# Designing a nanobody against a death-on-curing family toxin

The target is a type II toxin-antitoxin system death-on-curing family toxin from Halobacteria, possibly just one domain of it.

Target sequence: MESVLQYVSEGFFGEVPETVHEKAVHLMRLLVADHPFVDGNKRTALRTVVVFYMLNGYLFDYGDEIRALLHRFATDEAAVDIQTAVIYFRACARRN

Starting nanobody, numbered sequentially along the chain: QVQLQESGGGLVQAGGSLRLSCAASGNISGINIMGWYRQAPGKERELVAGITSGGNTDYADSVKGRFTISRDNAKNTVYLQMNSLKPEDTAVYYCAVKSLVGGRSRPSGDYWGQGTQVTVSS

In silico complex, binder last:
Amino acid sequence: MESVLQYVSEGFFGEVPETVHEKAVHLMRLLVADHPFVDGNKRTALRTVVVFYMLNGYLFDYGDEIRALLHRFATDEAAVDIQTAVIYFRACARRN
Amino acid sequence: QVQLQESGGGLVQAGGSLRLSCAASGNISGINIMGWYRQAPGKERELVAGITSGGNTDYADSVKGRFTISRDNAKNTVYLQMNSLKPEDTAVYYCAVKSLVGGRSRPSGDYWGQGTQVTVSS
């Protein structure tokens, strides 16, 4: 709990302003990992991230591989490389 | 085990073009990002361009419109077409593969090439 809240408020690695993409990855992670067995939870988490991006001026144009990421957050959160996920999200996010 | 082999670097006049290539040997299954990073003397390594296994691309602002990344999944090869080169593009360019979600019990990890020098003379 406190690590996630501290990351959101302080930014990744604690030295730079947190980007929209960093916030989006941790939003997905939190929503999926906290309730991994709830039906539709992965779909709800993805929709939430899409809306989050839209409110920040982005279209989140993800590919089908997002499903594997959602699955891994649900089954083995610690195995997801957060820095690489941020790069992936940035690649999928297009300015409106 | 993944090995990355870069080619295409060199010396070019400002306004010129180069094409970098990076071939990956070994298994890079799963969700990954292939890309190019660069490091100029005295500066930190920075992302230049990345391309996901699904084909989405991202570019540093300083290279948008001048550089184009592409990927041949059948050959596990990534290319960087560098046009309208400027002296500030002078750097060692590193190919990288970053695994987001591996297909099996592979630990997360980054794979890096040896680097290829790009020098843009004014």

All structures and effects on binding here are computed predictions, and none has been tested by experiment.

## 1. L100I

Q: Leu100, in the binder's CDR3 loop, rests against target Thr84, Ala85 and Tyr88. Is the L100I mutant worth pursuing?

A: Not for predicted binding, which is about unchanged, so the starting design remains the parent sequence. Ile100 keeps those contacts and adds a backbone hydrogen bond with target Asp81. A similarly sized hydrophobic side chain seems acceptable in this background.

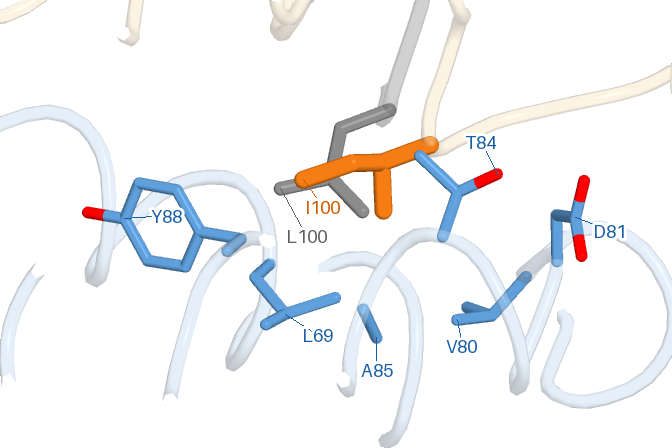
L100I near target Asp81, Thr84, Ala85 and Tyr88, with the old side chain gray, the new one orange and target residues blue. These views use one predicted model apiece and draw its polar contacts as dashes; only those that persist from model to model count as bonds in the text.

## 2. I33V/V101I/S105G

Q: Binder Ile33, in CDR1, touches target Ile87 and Tyr88. In CDR3, Val101 meets target Leu69 and Arg72, while Ser105 has no lasting contact. Is I33V/V101I/S105G a gain, a loss or a wash?

A: A predicted gain, and this mutant becomes the parent sequence. The swapped positions keep the same contacts. Elsewhere, binder Ile31 reaches target Tyr88 and binder Ser53 hydrogen-bonds to target Glu65, while binder Gly102 loses its backbone bond to target Arg72. The loops may settle better, but no single swap can take the credit.

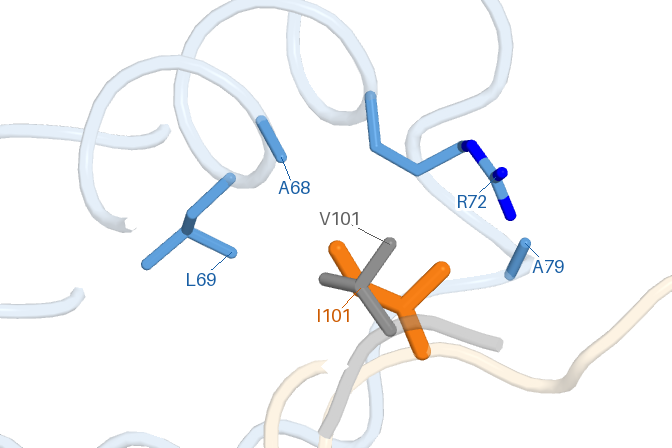
V101I beside target Ala68, Leu69, Arg72 and Ala79.

## 3. V33I/I101T/G105T

Q: Binder Val33 lies against target Ile87 and Tyr88, binder Ile101 against target Leu69 and Arg72, and binder Gly105 has no regular partner. Does V33I/I101T/G105T weaken or strengthen binding?

A: It weakens predicted binding and is set aside. Ile33 keeps its position's partners and Thr105 finds none, but Thr101 loses target Leu69, and binder Ser53 lets go of target Glu65. Small, polar threonine may suit a leucine neighbor poorly, though the other swaps could contribute.

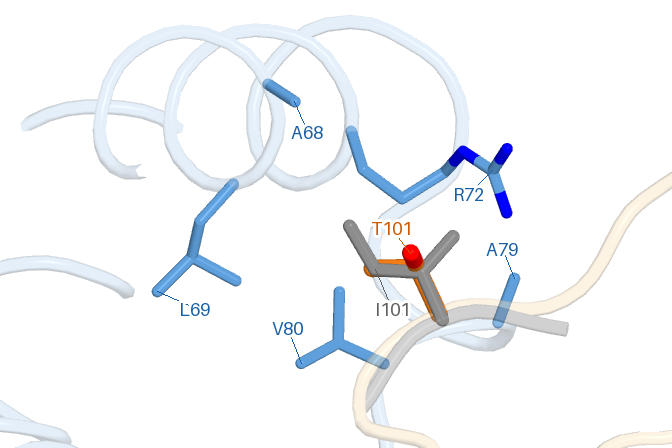
I101T beside target Ala68, Leu69 and Arg72.

## 4. T57R/L100Y/G102E

Q: Binder Thr57, in CDR2, grazes target Ala91, and binder Gly102 grazes target Arg72. Binder Leu100 nestles among target Leu69, Thr84, Ala85 and Tyr88. Is T57R/L100Y/G102E worth pursuing?

A: No, it is predicted to bind far worse. No reliable bound structure emerges, so there are no new contacts to read. All three swaps add bulk, making crowding a plausible cause.

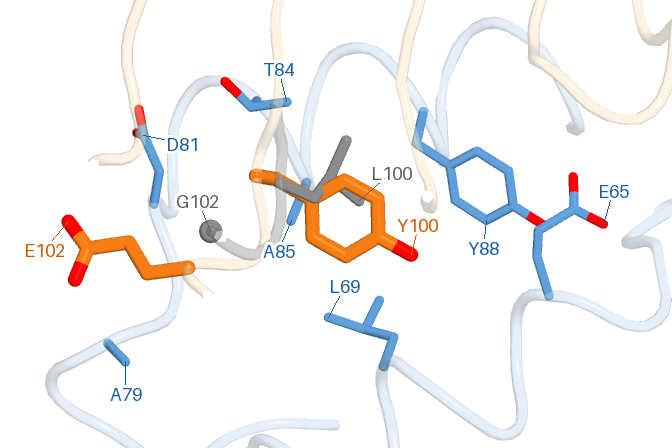
L100Y and G102E near target Leu69, Ala79, Thr84 and Tyr88.

## 5. L100I

Q: In the current parent sequence, binder Leu100 touches target Leu69 as well as Thr84, Ala85 and Tyr88. A quick check on L100I here: gain, loss or wash?

A: A predicted loss, so leucine stays. Ile100 again bonds to the backbone of target Asp81, and binder Ile101 picks up target Ala68. However, Ile100 misses target Leu69, and binder Ser53 loses target Glu65. The swap may cost more now because leucine has a contact that it lacks in the starting design.

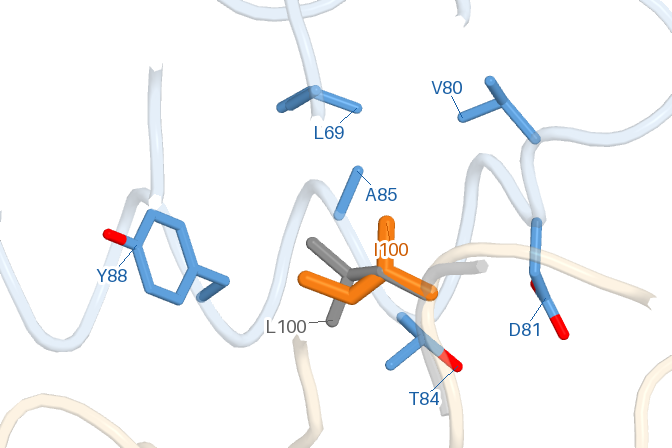
L100I among target Leu69, Asp81, Thr84, Ala85 and Tyr88.

## 6. D110N

Q: Binder Asp110, in CDR3, sits close to another negative charge, target Asp81. Does D110N weaken or strengthen binding?

A: It weakens modeled binding, and aspartate stays. Neutral Asn110 only brushes target Asp81 and Thr84. Removing a repulsion would ordinarily help, so the contacts do not explain this result.

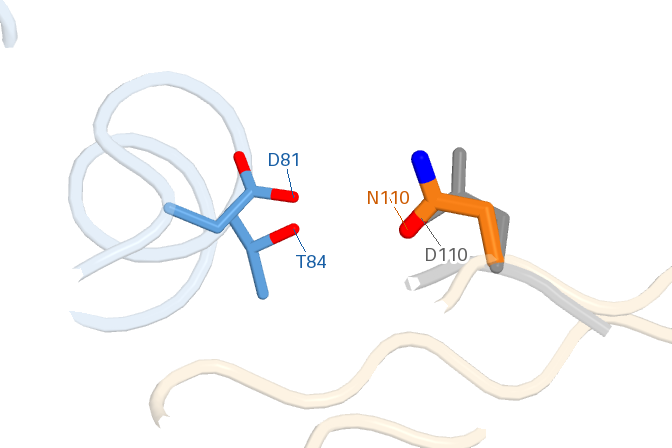
D110N beside target Asp81 and Thr84.

## 7. I31F/V33A/S108A

Q: In CDR1, Ile31 touches target Glu65 and Tyr88, and Val33 touches target Ile87 and Tyr88. In CDR3, Ser108 skims target Ala79 and Asp81. Is I31F/V33A/S108A worth pursuing?

A: No, predicted binding is much poorer, and the mutant cannot be placed with confidence. Enlarging one CDR1 side chain while shrinking another may spoil the fit around target Tyr88, but the swaps' effects cannot be separated.

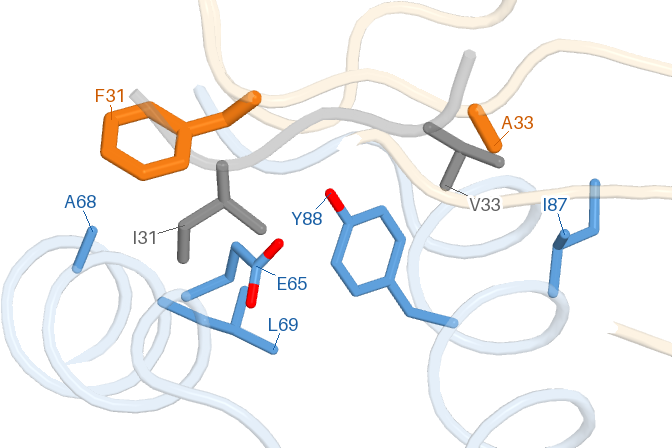
I31F and V33A near target Glu65, Ile87 and Tyr88.

## 8. L100E

Q: Binder Leu100 is surrounded by target Leu69, Thr84, Ala85 and Tyr88. Is L100E a gain, a loss or a wash?

A: A large predicted loss, with no dependable bound arrangement. Glutamate would probably have to shed water to enter this mostly nonpolar patch, with little to compensate its charge.

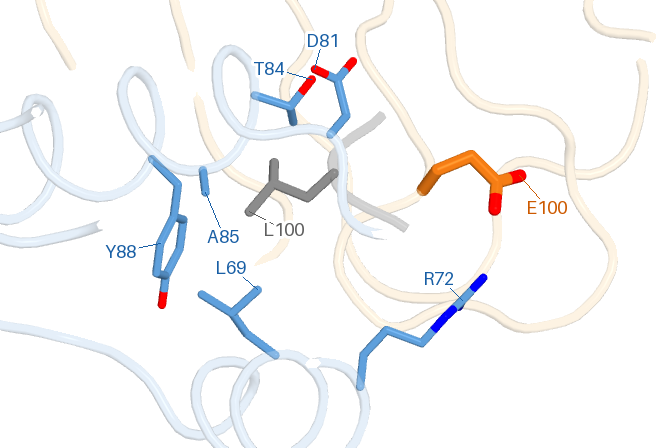
L100E among target Leu69, Thr84, Ala85 and Tyr88.

## 9. S53P/D58E/S108H

Q: In CDR2, Ser53 hydrogen-bonds to target Glu65, while Asp58 touches target Ala91 and forms a salt bridge with target Arg90. Binder Ser108 hardly reaches target Ala79 and Asp81. Does S53P/D58E/S108H weaken or strengthen binding?

A: It greatly weakens predicted binding and leaves the complex uncertain. Proline removes a hydrogen-bonding hydroxyl, glutamate lengthens the salt-bridging side chain, and histidine adds bulk. Any of these could be responsible.

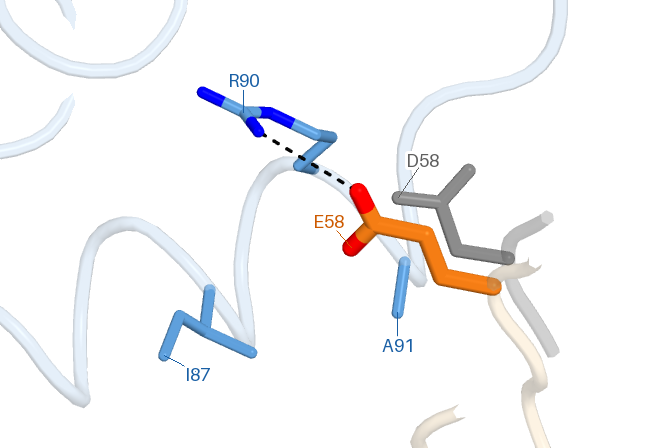
D58E beside target Ile87, Arg90 and Ala91.

## 10. S108P

Q: Binder Ser108 makes only glancing contact with target Ala79 and Asp81. Is the S108P mutant worth pursuing?

A: Yes, it is predicted to bind far better and becomes the parent sequence. Pro108 rests on target Asp81, and the backbone of binder Gly102 gains hydrogen bonds to target Arg72 and the backbone of target Ala79. Binder Ile101 shifts from target Leu69 to Ala68. Proline restricts backbone motion, so it may hold CDR3 in a shape that fits this surface.

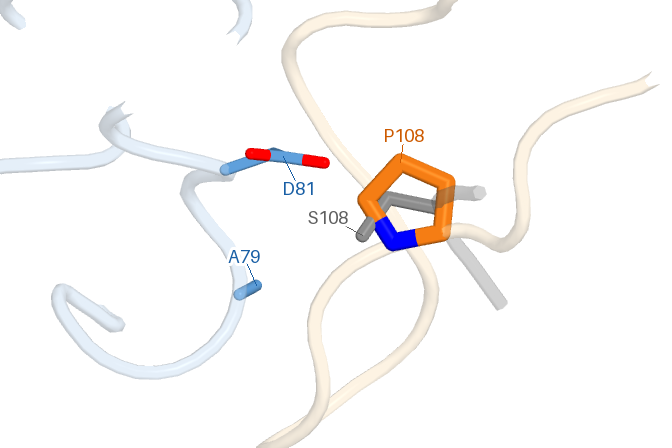
S108P beside target Ala79 and Asp81.

## 11. L100E

Q: Binder Leu100 now touches target Thr84, Ala85 and Tyr88 and shares a backbone hydrogen bond with target Asp81. A quick check on L100E in this setting: gain, loss or wash?

A: Again a large predicted loss, without a trustworthy structure. The patch apparently remains a poor home for a negative charge.

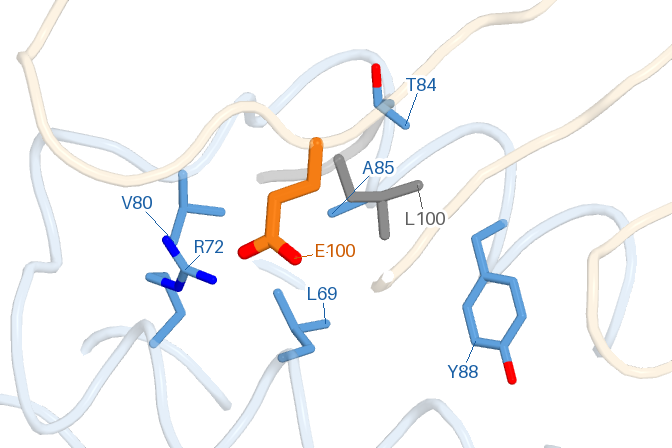
L100E near target Val80, Thr84, Ala85 and Tyr88.

## 12. K98D

Q: Binder Lys98, near the start of CDR3, leans on target Thr84. Does K98D weaken or strengthen binding?

A: It sharply weakens computed binding, and the binder's placement becomes unclear. Aspartate may be too short to reach target Thr84, and its negative charge may be unwelcome in a region that already holds target Asp81 and binder Asp110.

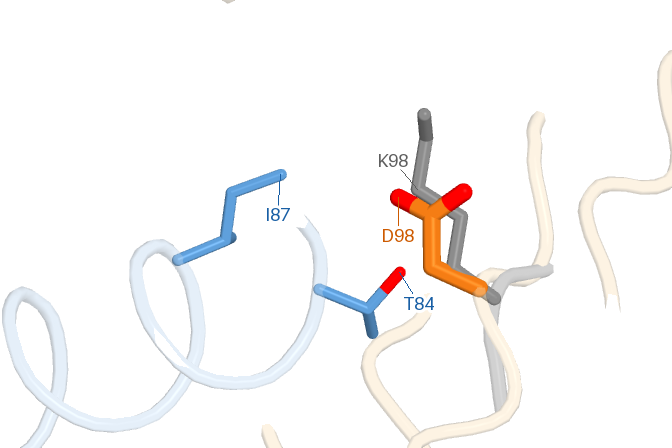
K98D near target Thr84 and Ile87, with the mutant overlaid on the parent's pose.

## 13. K98M/I101T/P108L

Q: Binder Lys98 touches target Thr84, binder Ile101 touches target Ala68 and Arg72, and binder Pro108 touches target Asp81. Is K98M/I101T/P108L worth pursuing?

A: No, it is expected to bind far worse, and no convincing complex appears. CDR3 gives up a positive charge, a hydrophobic side chain and proline's stiffness at once, so the cause cannot be assigned.

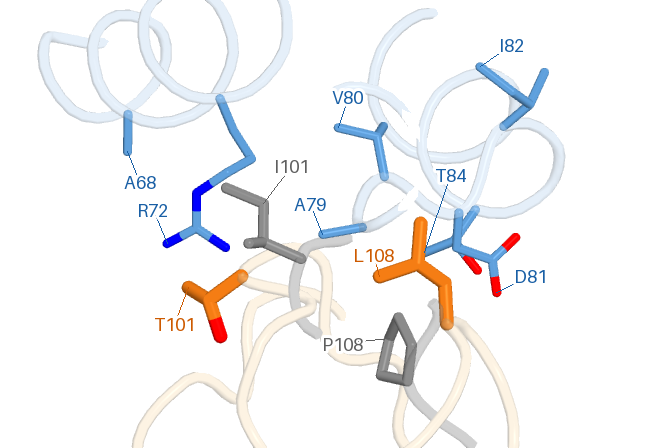
I101T and P108L near target Ala68, Arg72 and Asp81, with the mutant overlaid on the parent's pose.

## 14. P107M

Q: Binder Pro107, in CDR3, also lies against target Asp81. Is P107M a gain, a loss or a wash?

A: A large predicted loss. Met107 finds no lasting partner, and binder Ile101 slides from target Ala68 back to Leu69. Binder Gly102 and Gly105 lose their backbone bonds to target Ala79 and Asp76, respectively. Changes spread along the loop suggest that this proline also helps shape it.

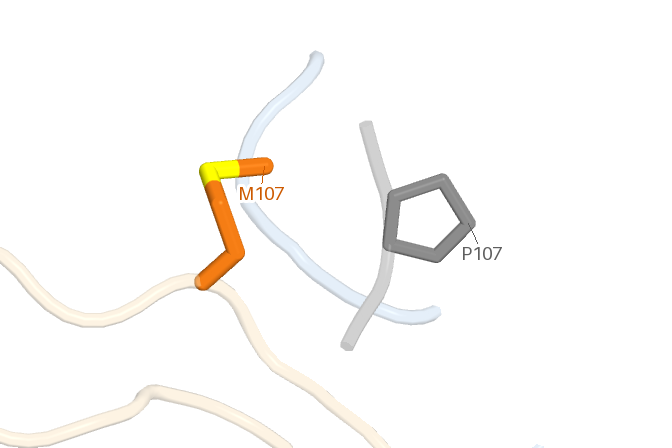
P107M with the parent overlaid on the mutant's pose, and no target residue near enough to draw.

## 15. D110N

Q: With Pro108 in the binder, its Asp110 still sits near the like charge of target Asp81. Does D110N weaken or strengthen binding here?

A: It weakens predicted binding, this time greatly. Asn110 just grazes target Asp81 and Thr84, and binder Pro107 comes away from target Asp81. Aspartate may support the loop's shape in a way asparagine cannot.

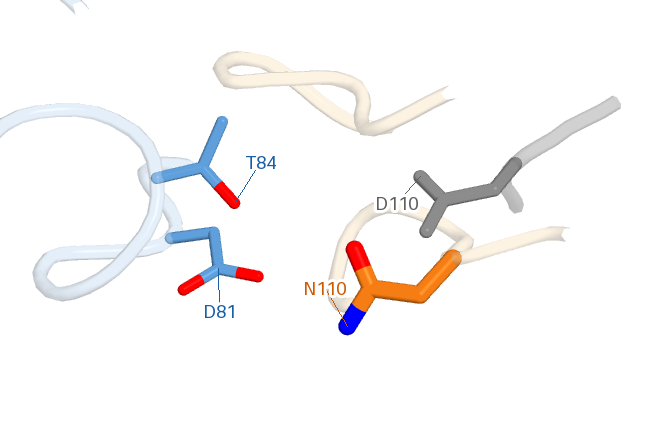
D110N near target Asp81 and Thr84.

## 16. D110T

Q: Threonine puts a small, uncharged side chain in place of binder Asp110, next to target Asp81. Is D110T worth pursuing?

A: No, modeled binding is far worse. Thr110 makes no consistent contact with the target, and the other contacts offer no explanation for the drop.

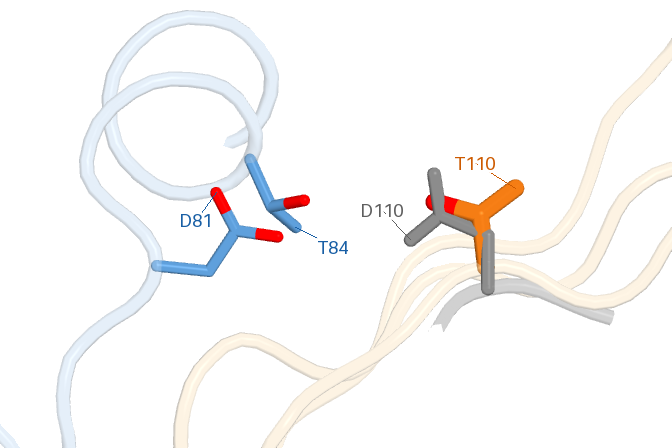
D110T near target Asp81 and Thr84.

## 17. S99H/G102E/D110F

Q: In CDR3, Ser99 brushes target Asp81 and Thr84, Gly102 bonds through its backbone to target Arg72 and Ala79, and Asp110 neighbors target Asp81. Is S99H/G102E/D110F a gain, a loss or a wash?

A: A large predicted loss, with the bound structure unresolved. Replacing glycine may disturb the backbone geometry behind those bonds, although losing Asp110 could be enough by itself.

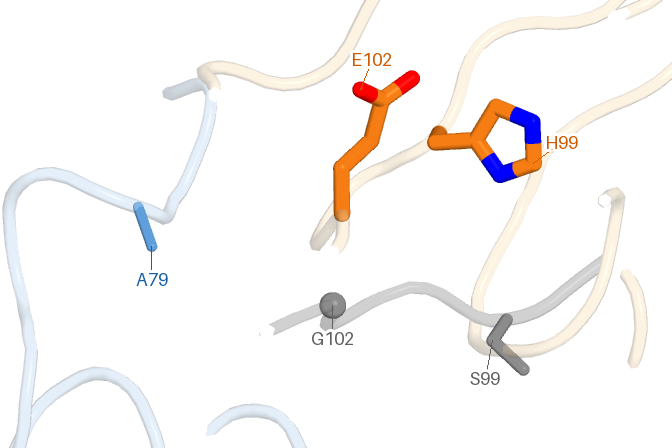
G102E and S99H with target Ala79.

## 18. D110Y

Q: Tyrosine brings a ring and a hydroxyl to the position of binder Asp110, close to target Asp81. Does D110Y weaken or strengthen binding?

A: It greatly weakens predicted binding. Tyr110 presses on target Asp81 and hydrogen-bonds to it and to target Thr84. Yet binder Ile101, Gly105 and Pro107 lose target Ala68, Asp76 and Asp81, respectively. The new local bonds seem to come at the expense of the wider loop's fit.

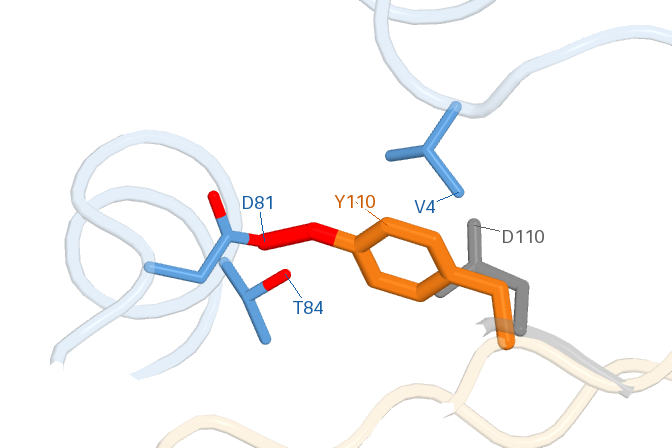
D110Y near target Val4, Asp81 and Thr84, with the parent overlaid on the mutant's pose.

## 19. T52W/D58V/I101V

Q: In CDR2, Thr52 touches target Tyr88, and Asp58 touches target Ala91 and pairs with the charge of target Arg90. Binder Ile101 meets target Ala68 and Arg72. Is T52W/D58V/I101V worth pursuing?

A: No, it is predicted to bind worse. Trp52 spreads over target Thr84, Ile87 and Tyr88, Val58 keeps its neighbors without the salt bridge, and Val101 trades target Ala68 for Val80. Binder Leu100 gains target Leu69, but binder Ile31 and Val33 lose target Tyr88, and binder Ser53 loses target Glu65. Tryptophan may displace CDR1, and the missing salt bridge may matter too, but neither effect is isolated.

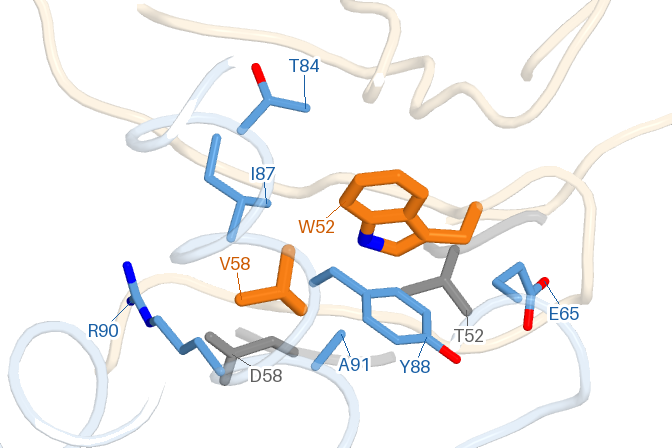
T52W and D58V near target Thr84, Ile87, Tyr88, Arg90 and Ala91.

## What this target wants from a binder

The best design carries I33V/V101I/S105G/S108P and is predicted to bind far better than the start, with a confidently modeled interface.

Final sequence: QVQLQESGGGLVQAGGSLRLSCAASGNISGINVMGWYRQAPGKERELVAGITSGGNTDYADSVKGRFTISRDNAKNTVYLQMNSLKPEDTAVYYCAVKSLIGGRGRPPGDYWGQGTQVTVSS

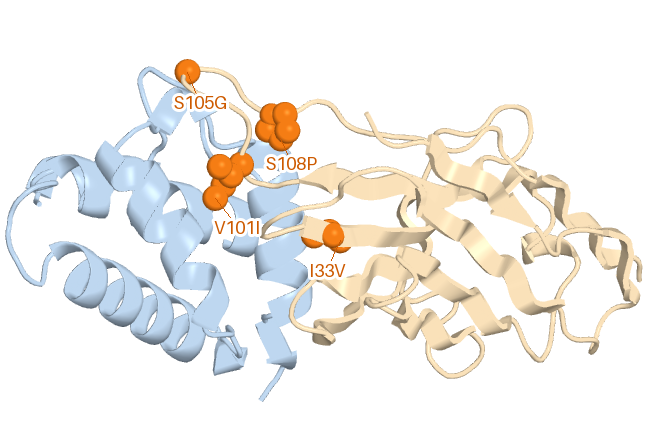
The whole final complex, with the target pale blue, the binder pale orange and side chains that differ from the start as orange spheres.

The predictions favor modestly sized, mostly hydrophobic side chains around target Tyr88, supplied by binder Ile31, Val33, Thr52 and Leu100, with binder Ile101 against target Ala68 and Arg72. CDR2 adds polar contacts: its Ser53 and Gly54 bond to target Glu65, its Asn56 to target Asp61 and Arg94, and its Asp58 pairs with target Arg90. Of these binder positions, only 100 is tested alone.

They also favor Pro107 and Pro108 in CDR3, against target Asp81. These prolines probably position the backbone of binder Gly102 and Gly105 for bonds to target Arg72, Ala79 and Asp76. Binder Lys98 is preferred over aspartate, and binder Asp110 beats every replacement tried despite the like charge nearby.

In the binder, the predictions argue against negative charge at positions 98 and 100, against removing either of those prolines, and against bulky swaps that gain local contacts while disturbing their neighbors' fit.